Biochemist: The target is a rhodanese domain-containing protein from Candidatus Cloacimonadota: MDREGIINNFTPNEINDYIQTNHNIKDYMIIDLRSPANCRKNRLSNALNINYNDENFEIELEKLDKNRVYLIYCSWDAKSDIASEMMADLGFAKIIRMIGGISAWHKDDFLLEHDE

The starting binder is an antibody Fv: VH: EVQLVESGAEVKKPGASVKVSCKASGYTDTDAIIHWVRQAPGQRLEWMGWIDDLRGYTKYSQKFQDRVTITRDTSASTAYMELSSLRSEDTAIYYCARWDLGDDIDDPNYPPDEVAYWGQGTLVTVSS VL: QSALTQPASVSGSPGQSITISCTGTSSDVGGYKVVSWFQQHPGKAPKLMLYDEFSASSGVSSRFSGSKSGNTASLTISGLQAEDEADYYCSSYTPHIIFVFGGGTKLTVL

A model of the two together, with the target as the first chain:
């Protein structure tokens, strides 16, 4: 029941490298754990919004294919840290958590997608 | 305004247990992490663990994991920390601290206007 | 059981600026980890002053600012005032889901 290898903590640079290397494979998903309002303001490209604060959060996670790789982030670290532990408990095979969240991604000037 | 009220001071004998409560008032049902932190006289702050208020996930410091249990009662807006097998070196002030996990603190484009709220502290004295 | 390293004490005169350092490792302070700063007056609960580079509330003076370089975070207090005399703690949230506190720095205003 070791979480090692299931939950992996990547820097924004490592996340960006992963995305660039794997964009053709379609066997990973990016999850933005923030509110819909924050996700509309900016997000990583192709991120799916699953709001951590939603009372149905665990139900929405249960709908996902647990054999895929999930890149998850919040604004900083707390929500994604808890979510990664929850996803591991739910049987997800591989979780990649972005250290420092979208805030660190933004500080490093990586690409952000916006709604107007 | 969020306020955290901790239970009253306790005097315990070595080997006993203590359960400190932390009741929150004046807030909505926003998800939060409730931390427990202690401070022995003249010593640094020492993190003991946290509980996720919404879902009850817990984490414990390695030092305390065998003796501490953190729980909550969502209907009473109250978190609890229980420390067992007390020793004289467990004499300390025990604080709860609430960190909101709301959208504003998570938004890199807007400075957070939420803060960590601390209880007043509960003095636990362990003496024979 | 890592701890963040802070100087035991610092001092300054009213009106001066002072800086308190908080040194850890790449796994707690370094990289993209959030470093928070707490002020504690004698007999009082700690008060969150900074969450990363942001003031925690409208009641926290803009005289308090934070920065990070490598594995060292710094709290700078400008325009030092008598009421700033207190203990100051840094903390970091680690990927192993634990908070790590610094040893605390006693600030004396002379």
């Amino acid at each position: 029941m070791d979480r090692e290898g299931i939950i992996n903590n990547f820097t924004p640079n490592e996340i960006n490298d992963y995305i660039q290397t794997n964009h053709n494979i379609k066997d990973y998903m990016i999850i933005d754990l923030r509110s819909p309002a924050n996700c509309r303001k900016n997000r990583l490209s192709n991120a799916l919004n699953i709001n951590y604060n939603d009372e149905n959060f665990e139900i929405e996670l249960e709908k996902l294919d647990k054999n895929r790789v999930y890149l998850i982030y919040c604004s900083w670290d707390a929500k994604s840290d808890i979510a990664s532990e929850m996803m591991a408990d739910l049987g997800f095979a591989k979780i990649i958590r972005m250290i420092g969240g979208i805030s660190a991604w933004h500080k490093d000037d990586f690409l952000l997608e916006h709604d107007e | 305004e969020v306020q955290l009220v901790e239970s009253g001071a306790e005097v315990k004998k070595p080997g006993a247990s203590v359960k400190v409560s932390c009741k929150a008032s004046g807030y909505t049902d926003t998800d939060a992490i409730i931390h427990w932190v202690r401070q022995a006289p003249g010593q640094r702050l020492e993190w003991m663990g946290w509980i996720d208020d919404l879902r009850g996930y817990t984490k414990y410091s390695q030092k305390f994991q065998d003796r501490v249990t953190i729980t909550r009662d969502t209907s009473a807006s109250t978190a609890y920390m229980e420390l067992s097998s007390l020793r004289s070196e467990d004499t300390a002030i025990y604080y709860c601290a609430r960190w909101d996990l709301g959208d504003d603190i998570d938004d890199p484009n807007y400075p957070p206007d939420e803060v960590a709220y601390w209880g007043q502290g509960t003095l636990v004295t362990v003496s024979s | 059981q890592s701890a963040l390293t802070q100087p035991a004490s610092v001092s300054g005169s009213p009106g001066q600026s002072i800086t308190i350092s908080c040194t850890g490792t790449s796994s707690d302070v370094g990289g993209y980890k959030v470093v928070s700063w707490f002020q504690q007056h004698p007999g009082k609960a700690p008060k969150l002053m900074l969450y990363d580079e942001f003031s925690a509330s409208s009641g926290v003076s803009s005289r308090f600012s934070g920065s990070k370089s490598g594995n060292t975070a710094s709290l700078t207090i400008s325009g030092l005032q008598a009421e700033d005399e207190a203990d100051y703690y840094c903390s970091s949230y680690t990927p192993h889901i634990i908070f790590v506190f610094g040893g605390g720095t006693k600030l004396t205003v002379l």

Where does it sit?

Structural biologist: On a largely helical surface including I82, E85 and M86, with loops around Y52 and W76. Target residues have no prefix; H: and L: mark the binder's heavy and light chains, each numbered sequentially. All structures and binding effects here are predictions, so experiments might disagree.

Biochemist: Round one makes H:G102D and H:N109R. The glycine grazes N53 and K79; the asparagine has no stable contact. Keep or drop?

Structural biologist: Either way; predicted binding hardly shifts, so the starting design remains the current lead. H:R109 reaches H106 without evident benefit, while H:D102 finds no partner.

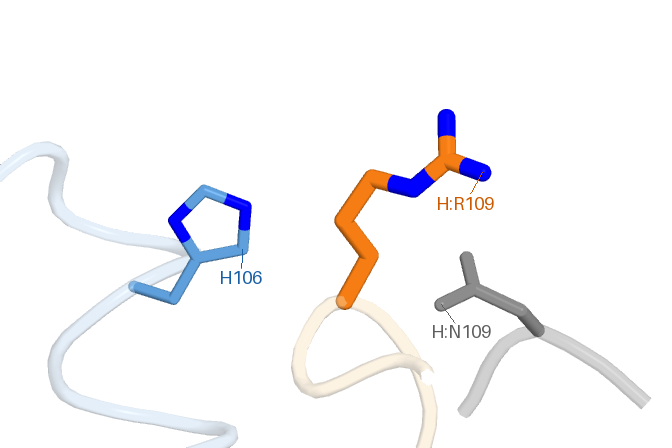
H:N109R beside H106, with the old side chain gray, the new one orange and target residues blue. Here and below, any dashes link polar atoms that lie close in one sampled model; a bond that most other predictions lack is treated as absent in the text.

Biochemist: H:L101 packs against K79 and hydrogen-bonds to it through its own backbone, L:V34 touches W76, and L:I97 touches D81. What do H:L101G, L:V34T and L:I97L do together?

Structural biologist: Predicted binding becomes far weaker. L:L97 adds D77 and A78, but H:G101 lets go of K79 and L:T34 only skims W76. Lost packing probably costs, though no replacement is isolated.

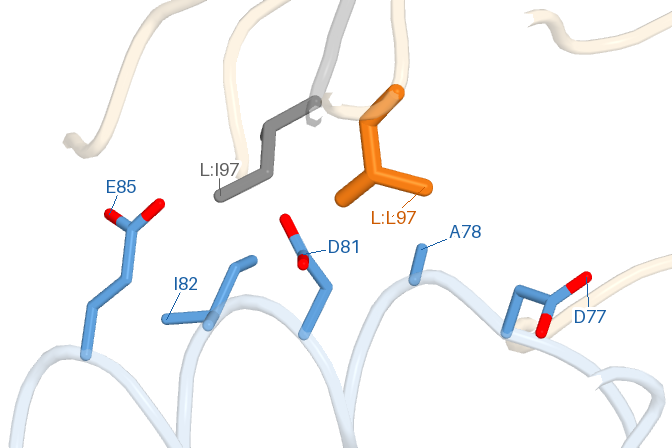
L:I97L near D77, A78 and D81.

Biochemist: H:K59 forms a salt bridge with E85. Any penalty from H:K59L?

Structural biologist: Yes, a predicted penalty. Leucine makes no lasting contact, and this acidic patch probably prefers a positive charge.

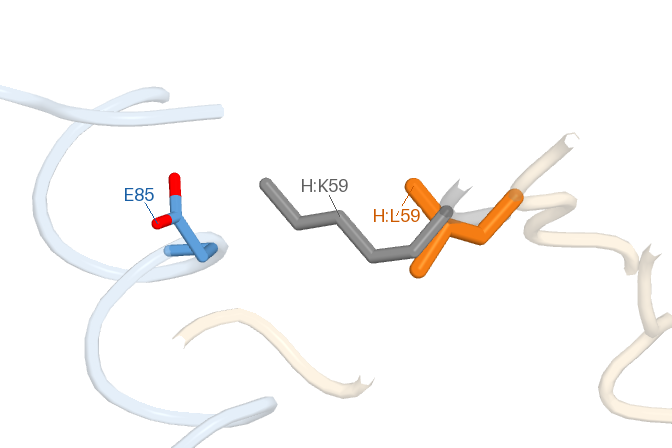
H:K59L beside E85.

Biochemist: H:Y57 lies against E85 and M86 and hydrogen-bonds to D89. Is binding with H:Y57N stronger or weaker?

Structural biologist: Much weaker, as modelled. Asparagine merely brushes M86, apparently too short to cover the helix or reach D89.

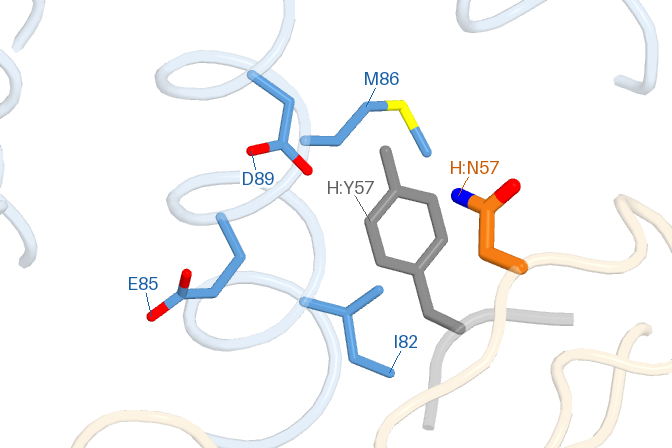
H:Y57N near I82, E85, M86 and D89.

Biochemist: L:Y51V in the framework and L:F54L in CDR-L2 replace residues without stable target contacts. Would you keep them?

Structural biologist: It makes little predicted difference, so the current lead stays. Neither new residue engages the target, and small contact changes in CDR-H3 bring no net gain.

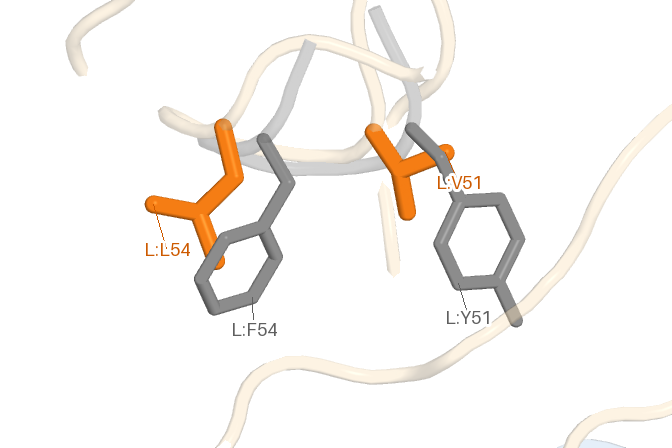
L:Y51V and L:F54L, with no target residue close enough to draw.

Biochemist: H:D106 contacts S75 and pairs with K79. L:Y32 nestles among T11, P12, I99, A104 and D108, hydrogen-bonding to D108. What follows from H:D106G with L:Y32I?

Structural biologist: Computed binding weakens sharply. The binder cannot be placed reliably, so its new contacts are unknown, and either replacement could be responsible.

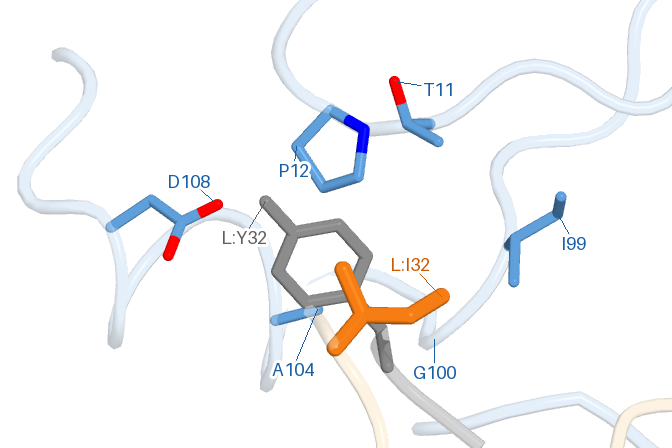
L:Y32I with T11, P12, I99, A104 and D108.

Biochemist: H:Y57D replaces the tyrosine on E85, M86 and D89, and L:T94L a threonine with no regular partner. Any penalty?

Structural biologist: A large one is predicted, with no trustworthy pose. I suspect the lost ring, given H:Y57N, plus repulsion from E85 and D89, but L:T94L could contribute.

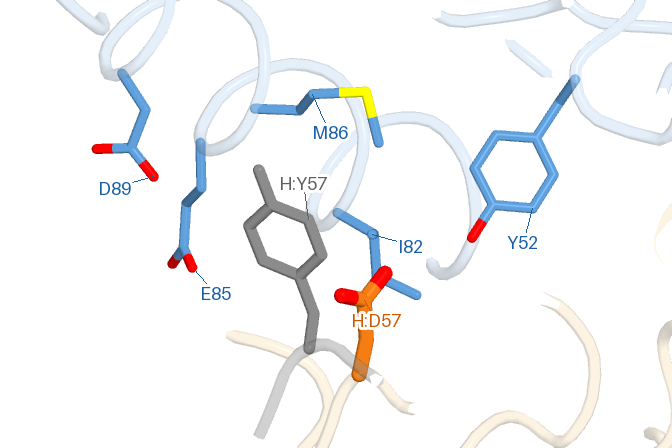
H:Y57D with E85, M86 and D89.

Biochemist: H:L101E changes the CDR-H3 leucine on K79. Stronger or weaker?

Structural biologist: Neither; predicted binding is about equal, and the current lead stands. The pose shifts, with glutamate meeting W76 and hydrogen-bonding to the backbone of D77 and A78. These contacts may offset those lost.

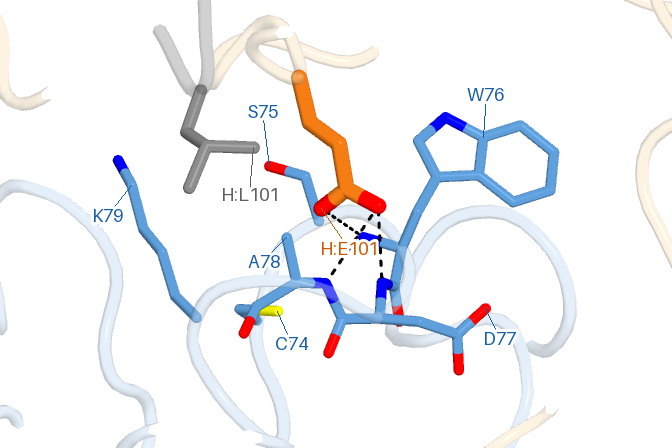
H:L101E near W76, D77, A78 and K79.

Biochemist: H:W50 rests on I82 and H:L101 on K79. H:R55 lies against Y52, F57 and M86, bonding to the backbone of Y52 and D54. Keep or drop H:W50Q, H:R55S and H:L101Y?

Structural biologist: Drop them; predicted binding suffers. H:Y101 touches A78 and K79, but H:Q50 loses I82 and H:S55 only hydrogen-bonds to Y52. Thinner coverage of the hydrophobic patch is a plausible cause.

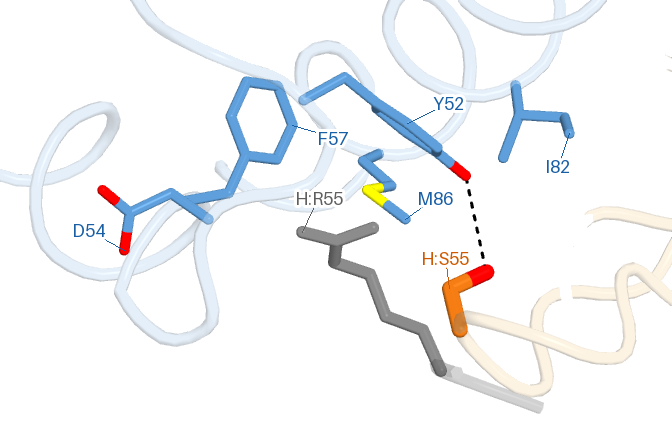
H:R55S near Y52, D54, F57 and M86.

Biochemist: H:D52 hydrogen-bonds to Y52, H:I105 grazes W76, and L:F54 has no settled contact. What is the consequence of H:D52S, H:I105F and L:F54T?

Structural biologist: Predicted binding becomes far stronger, making this the current lead. Yet H:S52 only skims I82, H:F105 skims N38 and S75, and L:T54 remains unengaged. Elsewhere, H:T30 gains N53, H:R55 gains I82 and L:P95 gains I99, while H:K59 loses its bridge to E85 and L:I97 leaves D81. The interface may settle better overall, but the contacts don't explain so large a gain.

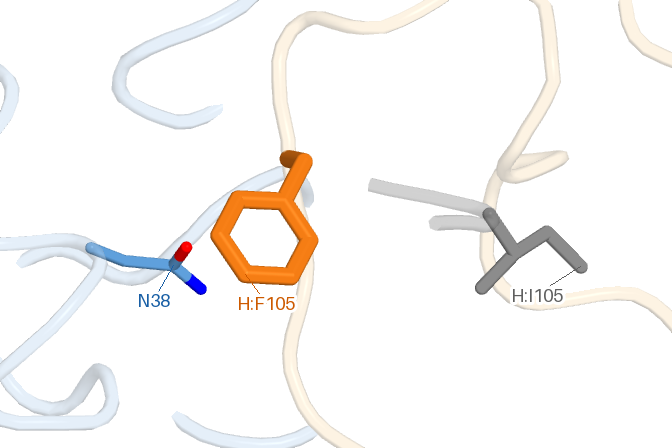
H:I105F beside N38.

Biochemist: In that lead, H:I33 brushes I82, and H:R55 touches Y52, F57, I82 and M86, bonding to the Y52 backbone. Any penalty from H:I33L with H:R55Y?

Structural biologist: None; it's a predicted bonus, and both join the current lead. H:L33 still just brushes I82, while H:Y55 rests against Y52 and M86. A rigid ring may suit that patch better than flexible arginine, though the credit cannot be divided.

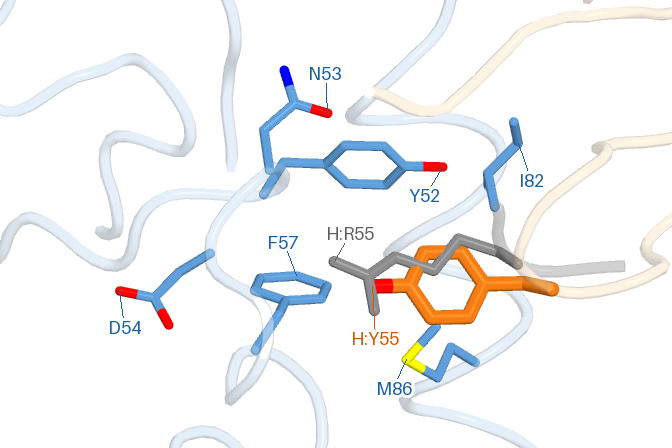
H:R55Y near Y52, F57, I82 and M86.

Biochemist: L:I97, in CDR-L3, now touches D77, A78 and D81. Stronger or weaker with L:I97V?

Structural biologist: Stronger, by prediction, so it enters the current lead. Valine keeps the same partners, and L:Y93 gains D77. Perhaps the smaller side chain lets the loop sit closer.

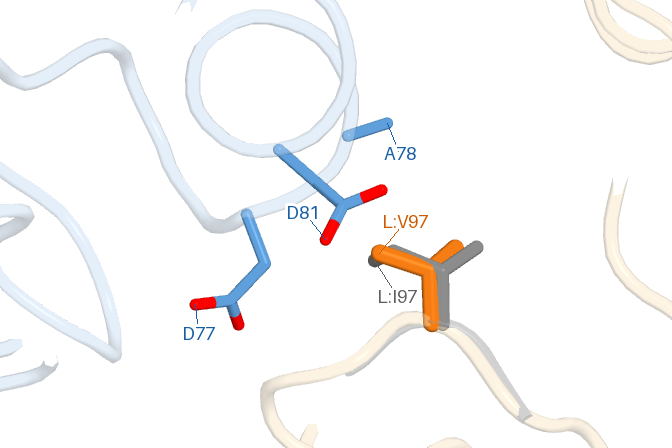
L:I97V near D77, A78 and D81.

Biochemist: H:Y55 touches Y52 and M86; H:Y57 meets I82, E85, M86 and D89; L:Y32 meets T11, P12, A104 and D108. Would you keep H:Y55M, H:Y57W and L:Y32L?

Structural biologist: Drop them; modelled binding suffers badly. Methionine and tryptophan both still cover I82 and M86, but L:L32 loses its hold on the target. That makes L:Y32L the likeliest cause, though it isn't isolated.

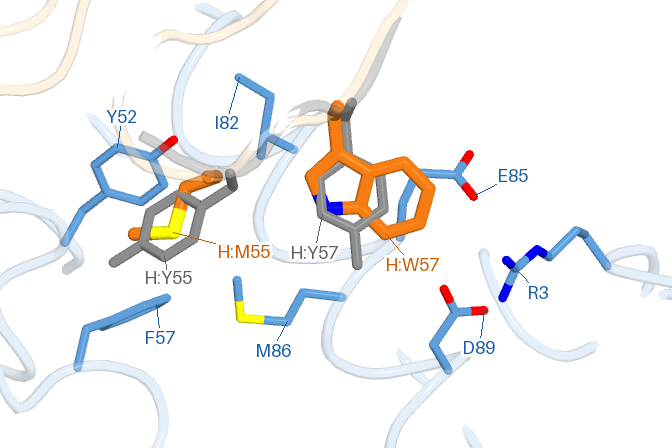
H:Y57W and H:Y55M near Y52, I82, M86 and D89.

Biochemist: H:Y57 spans the helix from I82 to D89, H:D106 touches S75, and L:V97 touches D77, A78 and D81. What do H:Y57K, H:D106N and L:V97R do?

Structural biologist: Binding is expected to become much weaker. H:K57 pairs with D89 and L:R97 with D81 and E85, but both positions lose packing, H:K59 loses the bridge it now makes to D81, and H:N106 makes only glancing contacts. New salt bridges apparently cannot repay those losses.

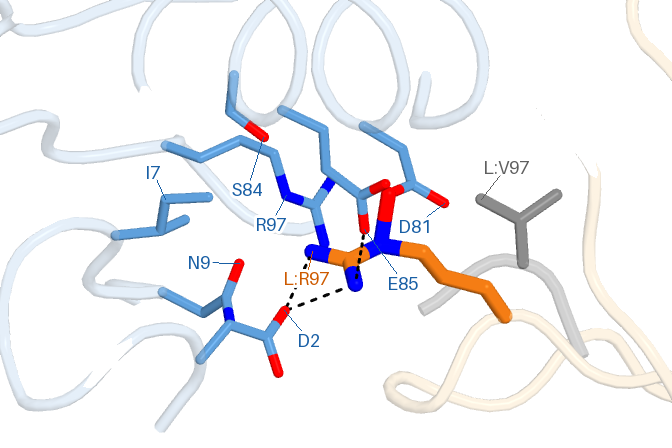
L:V97R near D81, S84, E85 and R97.

Biochemist: With H:D106 on S75 and L:V34 on W76, is there a penalty from H:D106W plus L:V34M?

Structural biologist: Yes, the predictions show one. Methionine keeps W76, and tryptophan spreads over N42, W76, I102, S103, H106 and L112. However, H:D31, H:D103 and L:P95 lose interactions with N53, S35 and I99, respectively. The added bulk may unsettle the wider interface.

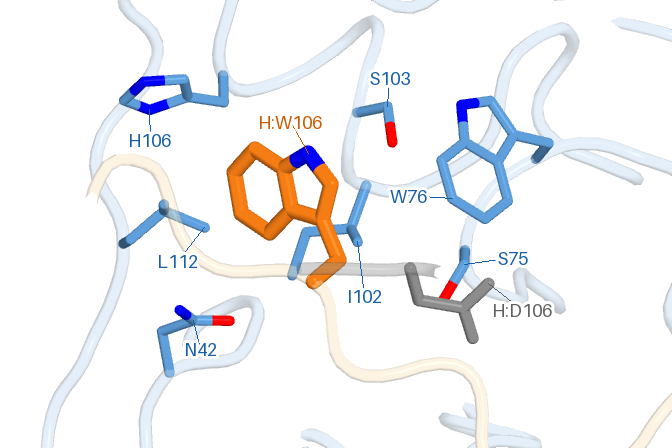
H:D106W near N42, W76, S103 and H106.

Biochemist: H:T30 touches N53, while H:F105 now has no consistent contact. Stronger or weaker with H:T30I and H:F105Y?

Structural biologist: Neither; computed binding is about equal, so they aren't carried forward. Isoleucine keeps N53 and tyrosine reaches K41, which seems to add little.

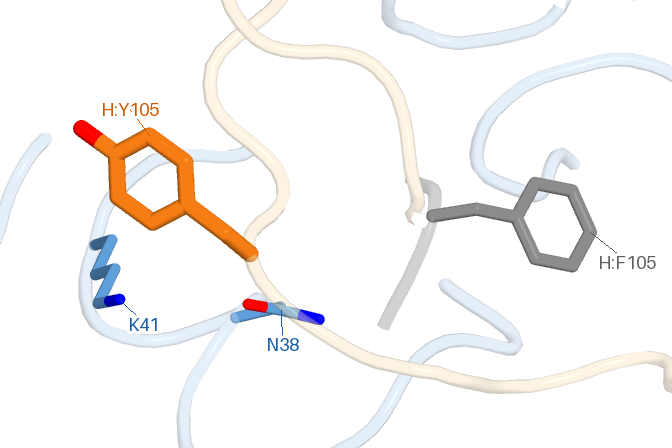
H:F105Y near N38 and K41.

Biochemist: Which design comes out best?

Structural biologist: The one carrying H:I33L, H:D52S, H:R55Y, H:I105F, L:F54T and L:I97V. Its interface is confidently modelled, and it is predicted to bind far better than the start: VH: EVQLVESGAEVKKPGASVKVSCKASGYTDTDALIHWVRQAPGQRLEWMGWISDLYGYTKYSQKFQDRVTITRDTSASTAYMELSSLRSEDTAIYYCARWDLGDDFDDPNYPPDEVAYWGQGTLVTVSS VL: QSALTQPASVSGSPGQSITISCTGTSSDVGGYKVVSWFQQHPGKAPKLMLYDETSASSGVSSRFSGSKSGNTASLTISGLQAEDEADYYCSSYTPHVIFVFGGGTKLTVL

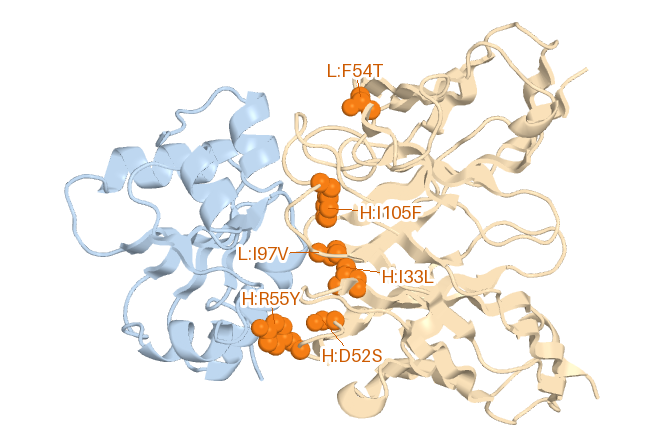
The final complex, with the target pale blue, the binder pale orange and changed side chains as orange spheres.

Biochemist: So what does this target want from a binder?

Structural biologist: The predictions favor aromatic cover over Y52, I82 and M86, supplied by H:W50, H:Y55 and H:Y57. The evidence is clearest for H:Y57, which also hydrogen-bonds to D89. They favor a positive charge at H:K59, near D81 and E85, and a compact hydrophobic residue at L:V97.

Less directly, since the evidence comes from combined replacements, they favor tyrosine at L:Y32, reaching P12 and D108, and valine at L:V34 against W76. In CDR-H3, H:L101 tolerates glutamate, while the acidic H:D103 and H:D107 pair with K79 and K41 but are never varied.

They disfavor short polar residues in place of H:Y57, losing the charge of H:K59, and combinations that strip away packing, trade it for salt bridges, or add bulk around W76. More contacts at one position need not improve predicted binding when others are lost.